The binder covers a patch of a DUF59 domain-containing protein from Acidimicrobiia, where a short helical stretch, proline-bearing loops and several strands offer a mix of nonpolar and charged side chains.

Target sequence: MESGLSLALSAEHERAETADRRVGSVTGNVRTVLAIDVIDALRGVDDPEYPGVSVVDMGMIASAEVADRRATVELITTFSGCPAHDVITTDIVAAVGALDGIDHVEVRRSTERWDTARLSDHARAVMTREFTVSVALPGKPTECPRCGAAALVEQSPFGPARCRAVHRCGACGEVVEVLRS

Starting design, a 74-residue minibinder: MSEYEEVYEELVREVEKGDLKNSLIALFEATRLALSSKEYAKKLLELFIKKVMKLFKDPEDQQQSINFFRFLIQ

This is the structural model for those sequences.
Amino acid sequence: MESGLSLALSAEHERAETADRRVGSVTGNVRTVLAIDVIDALRGVDDPEYPGVSVVDMGMIASAEVADRRATVELITTFSGCPAHDVITTDIVAAVGALDGIDHVEVRRSTERWDTARLSDHARAVMTREFTVSVALPGKPTECPRCGAAALVEQSPFGPARCRAVHRCGACGEVVEVLRS
Amino acid sequence: MSEYEEVYEELVREVEKGDLKNSLIALFEATRLALSSKEYAKKLLELFIKKVMKLFKDPEDQQQSINFFRFLIQ
């Protein structure tokens, strides 16, 4: 069993002096936040470079755990050093910390690697349609999301703040971000 | 006034909003301009250093942006 607590948290929680743990009172002293509640809050946290695509849809959440009014979120940032990570971390802390029953939020970098299989169908659709993104698939030519041509030419193996390759379509001239594993 | 200058001025306005989130959005749009003109790649590097770098907490993130624009200026 993984320790359910981060270093910043201890296995501490207020204990009802009696067995009256099933009832919220006027004091509100028993509020149980579950991992699913944390995940639901995270659906409101977007990747700042793709407004409308949550960090959950991006497949960036490796785990979310709650123990003793403390939440721990593991964030996948395989393109380490992207400043988007700092924005996302701040937004996670705000969104999860707003849950009634959470006193502390820790965001940790996951050791898991991001890959394109983690994207939800929603994320794939929105990124292709709204953000000129192509998702590279093994064994398939990568097509321009604007014109469909298999004519993308890499211009840079990385972006200014994005850890993803930048291409240009040789057929229509569109600048395209290519996601690959 | 050239199309490139109008795009550059719009990016300046977005960066002037002064928060990290808007600045990140502006940097991808800046990529389109930088790929089209080395002159504007140099102007965008200067804009990043002047207005955006201080918003990044991690020096490695700062260096990635510098490396990108320098890569395109070459």
């Amino acid at each position: 069993m993984e320790s359910g607590l981060s270093l910043a948290l201890s296995a501490e929680h207020e204990r009802a002096e009696t067995a009256d743990r099933r009832v919220g009172s006027v004091t509100g002293n028993v509020r149980t936040v579950l991992a699913i509640d944390v995940i639901d809050a995270l659906r409101g946290v977007d990747d700042p470079e793709y407004p409308g695509v949550s960090v959950v849809d991006m497949g960036m959440i490796a785990s979310a755990e709650v123990a003793d009014r403390r939440a721990t979120v593991e964030l996948i940032t395989t393109f380490s050093g992207c400043p988007a990570h700092d924005v996302i971390t701040t937004d996670i802390v705000a969104a999860v910390g707003a849950l009634d029953g959470i006193d502390h939020v820790e965001v940790r970098r996951s050791t898991e690697r991001w890959d394109t299989a983690r994207l939800s169908d929603h994320a794939r659709a929105v990124m292709t349609r709204e953000f000129t993104v192509s998702v590279a698939l093994p064994g398939k030519p990568t097509e321009c999301p604007r014109c469909g041509a298999a004519a993308l030419v890499e211009q840079s193996p990385f972006g200014p703040a994005r850890c993803r390759a930048v291409h240009r379509c040789g057929a229509c001239g569109e600048v395209v971000e290519v996601l690959r594993s | 006034m050239s199309e490139y200058e109008e795009v550059y001025e719009e990016l300046v306005r977005e960066v002037e909003k002064g928060d990290l989130k808007n600045s990140l959005i502006a940097l991808f749009e800046a990529t389109r301009l930088a790929l089209s003109s080395k002159e504007y790649a140099k102007k965008l590097l200067e804009l990043f250093i002047k207005k955006v770098m201080k918003l990044f907490k991690d020096p490695e993130d700062q260096q990635q942006s510098i490396n990108f624009f320098r890569f395109l200026i070459q």

All structures and outcomes here are computed, not measured. Each variant is compared with the baseline, the best design so far. Mutations are always in the binder.

## Variant 1

Problem: What do F28R in helix 2 and Q64W and F71L in helix 4 do to the starting design?

Solution: They are predicted to weaken binding. R28 gains a salt bridge to target E177 and contacts with E49 and F131. W64 keeps the hydrogen bond to target G159's backbone and packs along that loop. But L71 retains only S156 of the target's Q155–P157 stretch, and binder L24 loses target V87. The lost packing may outweigh the gains.

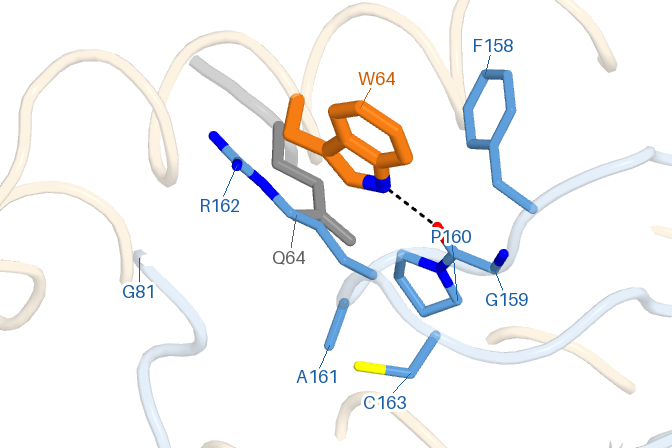
Q64W beside target F158–R162, with the old side chain gray, the new one orange and target residues blue. Each close-up shows one of several predicted models, with close polar atoms joined by dashes; the text counts only contacts that most of the models share.

## Variant 2

Problem: How do L20A and R32T in helix 2 fare with D61Y in helix 4?

Solution: The variant scores far below the baseline, with no reliable binding pose. Alanine probably cannot reach target V87 as L20 does, and tyrosine may crowd target G81–P83, where D61 hydrogen-bonds to C82's backbone. Binder R32 has no stable contact to lose.

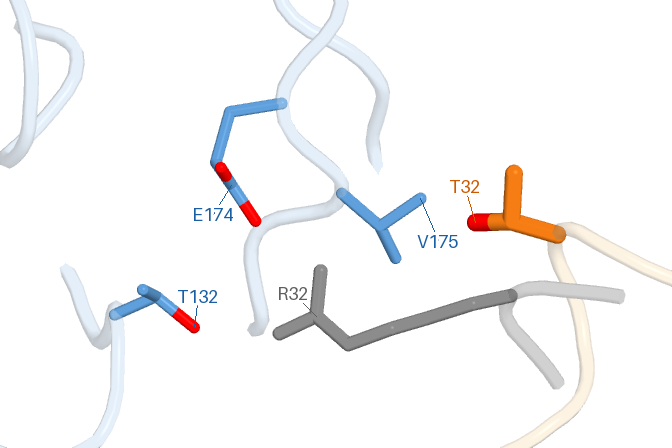
R32T overlaid on the baseline pose, near target T132, E174 and V175.

## Variant 3

Problem: What about F56P in helix 3, with Q64N and L72F in helix 4?

Solution: This is a large predicted loss, and the binder's placement becomes uncertain. In the baseline, F56 rests on target P83, Q64 hydrogen-bonds to target G159, and L72 has no steady partner. Proline lacks a backbone NH and may disturb its helix.

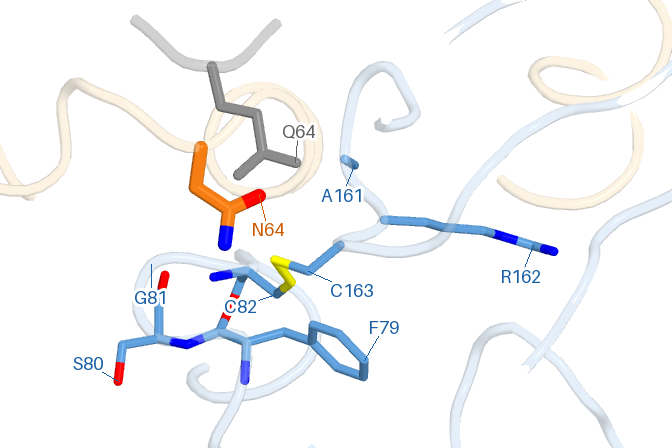
Q64N overlaid on the baseline pose, near target G81, C82 and R162.

## Variant 4

Problem: Does helix 2's L24Y, with Q64M and F71R, help or hurt?

Solution: The set is computed to be strongly unfavorable, and no dependable complex emerges. L24 sits against target P83, A84 and V87, a nonpolar patch that may not accommodate tyrosine. Methionine gives up Q64's polar amide, and arginine replaces F71's packing ring with a charged chain.

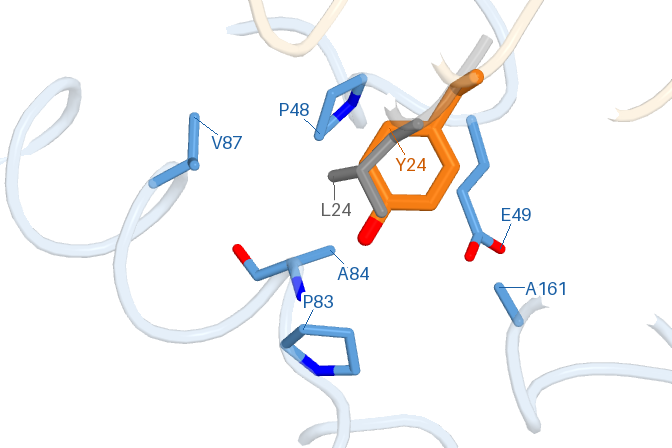
L24Y beside target P48, P83, A84 and V87.

## Variant 5

Problem: How do the conservative mutations L24M, F68W and F69Y compare?

Solution: They rank far worse, leaving the pose unresolved. Binder L24 and F68 both pack on the target, the latter on F158–P160, while F69 makes no stable contact. Methionine and tryptophan remain hydrophobic, so shape may matter as well as chemistry.

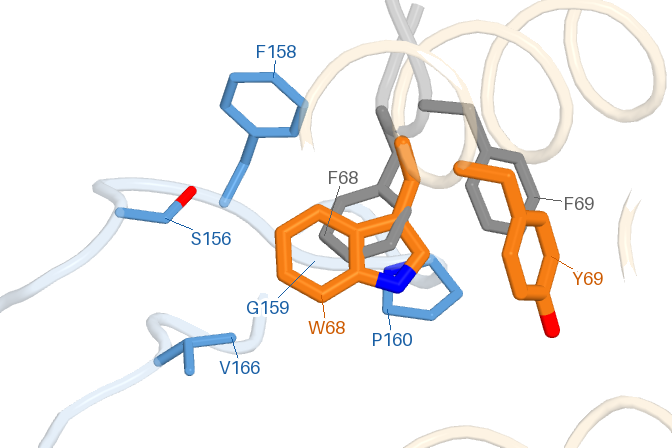
F68W and F69Y near target F158–P160 and V166.

## Variant 6

Problem: What follows from R32L and L35A in helix 2, plus F69V?

Solution: Binding is predicted to weaken greatly, with no trustworthy pose. Of these positions, only L35 steadily touches the target, at V166 and V175. Alanine would cover less of those valines, though the other mutations may contribute.

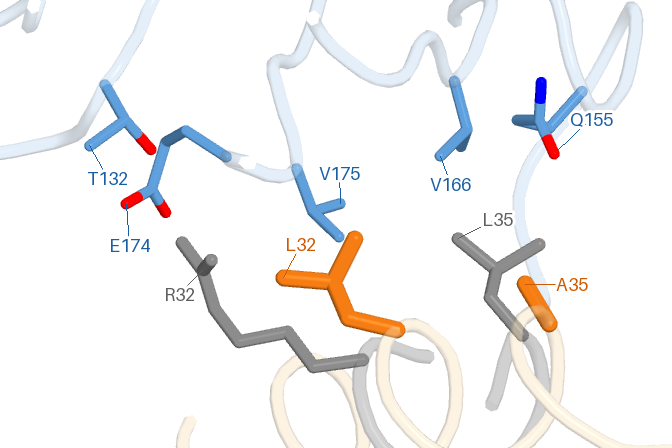
R32L and L35A overlaid on the baseline pose, near target V166 and V175.

## Variant 7

Problem: Where do I25R in helix 2, D61E and F68R leave the design?

Solution: It scores far below the baseline and finds no clear placement. I25 and F68 pack on the target loops carrying P48 and P160, probably poor settings for arginine's charge. Glutamate keeps D61's charge, but its extra length may misalign the hydrogen bond to target C82.

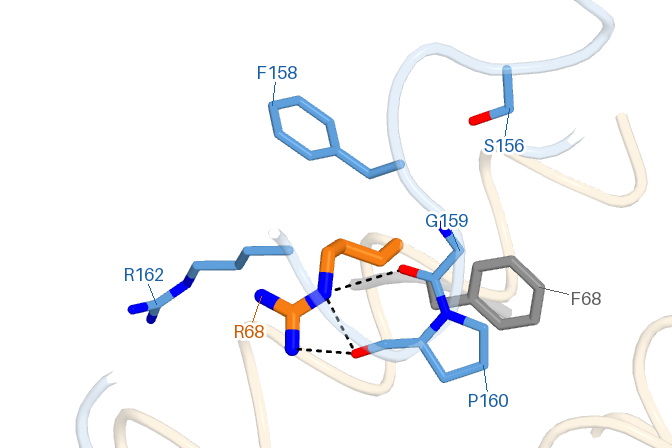
F68R beside target F158–P160 and R162.

## Variant 8

Problem: What happens when R32L is paired with D61Q?

Solution: The result is a large predicted loss, without a settled pose. D61's contacts with target G81–P83 may depend on its short, acidic side chain. Yet both variants carrying R32L fare badly, so the cause remains open.

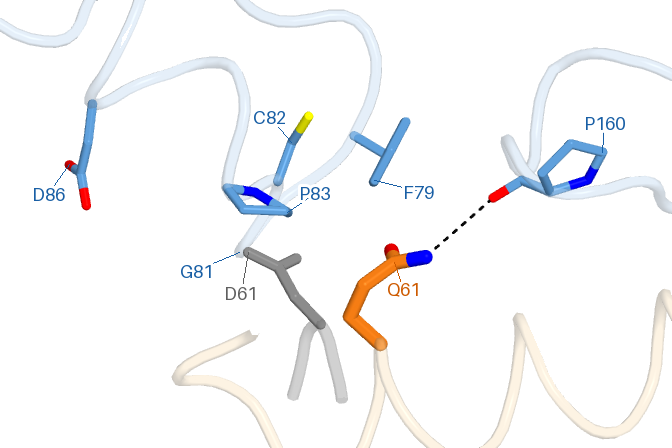
D61Q beside target G81–P83 and D86.

## Variant 9

Problem: How does the pair F28Q and F71I fare?

Solution: It ranks far worse, and the complex is poorly defined. Binder F28 has no steady contact here, whereas F71 lies along target Q155–P157. Branched isoleucine may cover that stretch less well than a flat ring.

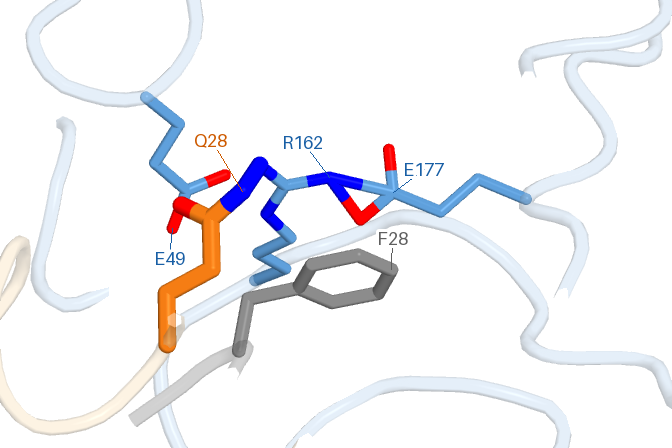
F28Q near target E49, R162 and E177.

## Variant 10

Problem: What do Q64N, S65N and R70E, all in helix 4, accomplish?

Solution: They are predicted to strengthen binding, and all carry forward into a new baseline. N64 loses the hydrogen bond to target G159 and, like N65, only grazes P160. Position 70 stays out of steady contact, while binder L24 loses target V87 and D61 loses P83.

These changes do not explain the gain, though D61 now forms a salt bridge with target R162 and F28 packs on target P48 and E49. Q64N also appears in variant 3, so its effect cannot be read apart from its companions.

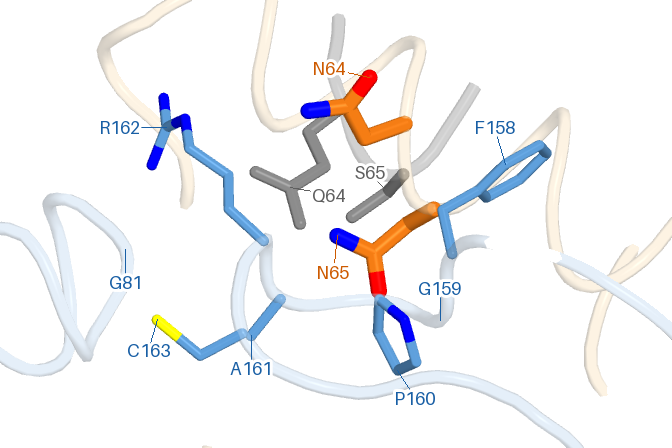
Q64N and S65N beside target G159–R162.

## Variant 11

Problem: On this baseline, what do F28S, D61N and F68L do?

Solution: They are computed to be highly unfavorable, and the pose becomes uncertain. Asparagine cannot keep D61's salt bridge to target R162. Serine and leucine remove the rings lying on target P48 and E49 and on G159, P160 and V166. Any of these could matter.

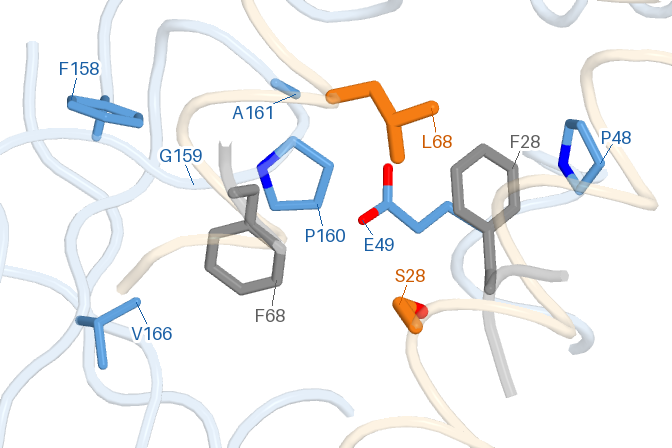
F68L and F28S overlaid on the baseline pose, near target P48, E49, P160 and V166.

## Variant 12

Problem: Is L35V with N67F a gain or a loss?

Solution: It is a large predicted loss, with no convincing complex. In this baseline, L35 only brushes target V175 and E177, and N67 has no steady partner, so contacts explain little. Valine's shorter reach and lower helix propensity may contribute.

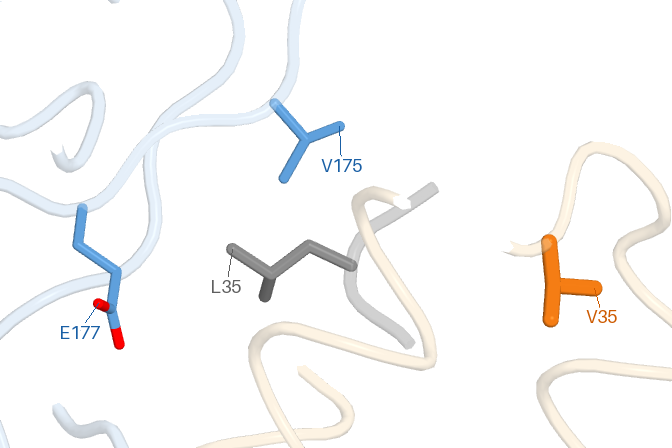
L35V overlaid on the baseline pose, near target V175 and E177.

## Variant 13

Problem: What comes of F28Y, helix 3's L55V, and F68I?

Solution: The variant scores far below the baseline and cannot be placed reliably. Tyrosine adds a hydroxyl to the ring lying on target P48 and E49, while L55 has only slight contact with target P83 to lose. Isoleucine may fit the target's P160 loop less well than F68.

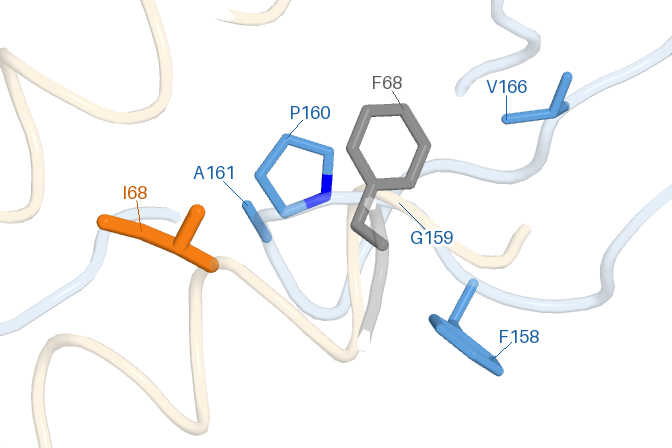
F68I overlaid on the baseline pose, near target F158–A161 and V166.

## Variant 14

Problem: What about E14S in helix 1, with L45F and L55I in helix 3?

Solution: This variant ranks better and becomes the baseline. Positions 14 and 45 have no steady target contact before or after, and I55 skims target P83 as leucine does. Elsewhere, binder T31 gains target P160 and N67 gains F158, although F28 loses P48 and R32 approaches the like-charged R164. The benefit may be indirect, through how the helices sit together.

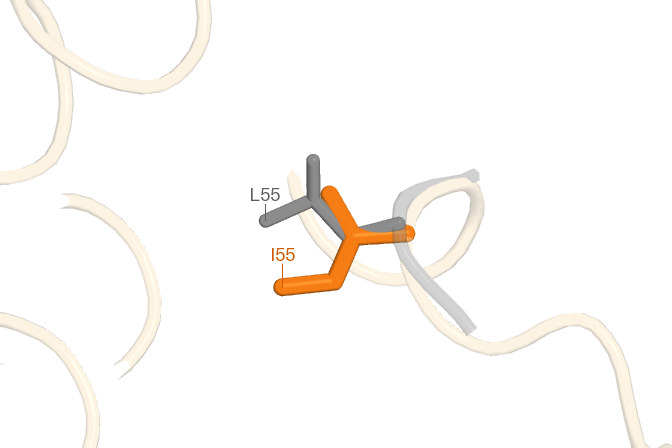
L55I, with no target residue close enough to be drawn.

## Variant 15

Problem: How does L27Y in helix 2 combine with F56T in helix 3?

Solution: The pair is a predicted gain, and both mutations are kept. Y27 lightly touches target P160, where leucine has no stable contact, and binder N65 gains a hydrogen bond to P160's backbone. This may compensate for T56 only grazing target P83. A ring at position 56 appears dispensable in this setting.

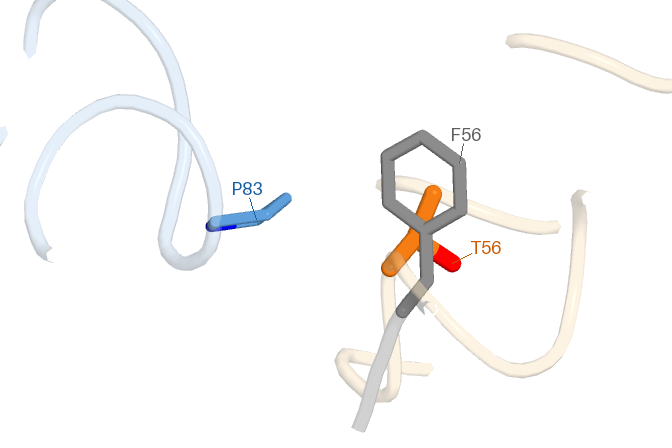
F56T beside target P83.

## Variant 16

Problem: What do K21I and R32F in helix 2 do together with F68W?

Solution: They are predicted to weaken binding sharply, leaving no reliable pose. Isoleucine cannot make K21's salt bridge to target D91. Phenylalanine removes R32's charge near target R164, but also the side chain that hydrogen-bonds to E49's backbone and packs on F131. Tryptophan may crowd F68's site on target F158–P160 and V166.

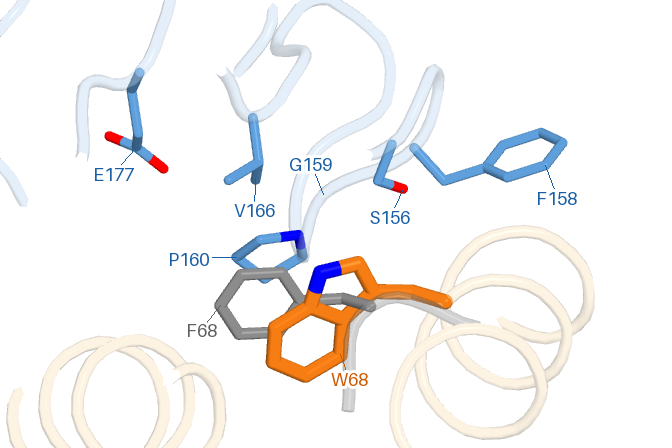
F68W beside target F158–P160 and V166.

## What the predictions favor

The best design is variant 15, which ranks far better than the start and has a confidently predicted interface. It carries E14S, L27Y, L45F, L55I, F56T, Q64N, S65N and R70E.

Final sequence: MSEYEEVYEELVRSVEKGDLKNSLIAYFEATRLALSSKEYAKKLFELFIKKVMKITKDPEDQQNNINFFEFLIQ

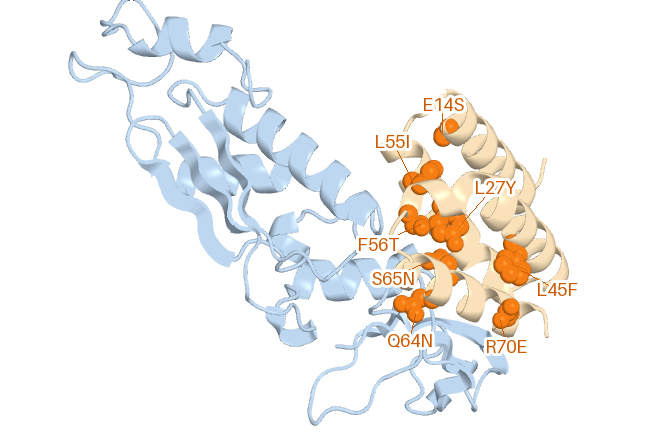
The final complex, with the target pale blue, the binder pale orange and side chains that differ from the start as orange spheres.

The predictions favor aliphatic side chains along binder helix 2: L20 on target V87, L24 on P48, P83 and A84, I25 on P48 and P51, and L35 on V166 and V175–E177. They also favor phenylalanine at binder position 28, against target E49 and P160, at 68, against F158–P160 and V166, and at 71, against Q155, S156 and V166.

Polar partners complete the modelled interface. Binder K21 pairs with target D91, and acidic D58 and D61 with R162. Binder R32 and N65 hydrogen-bond to the backbones of target E49 and P160, respectively.

The predictions argue against replacing those phenylalanines, shortening L35, or changing L24, R32 or D61, even conservatively. Since no mutation is tested alone, these cautions are inferences. The gains come from keeping the main contacts and varying positions at the edge of the interface or away from it.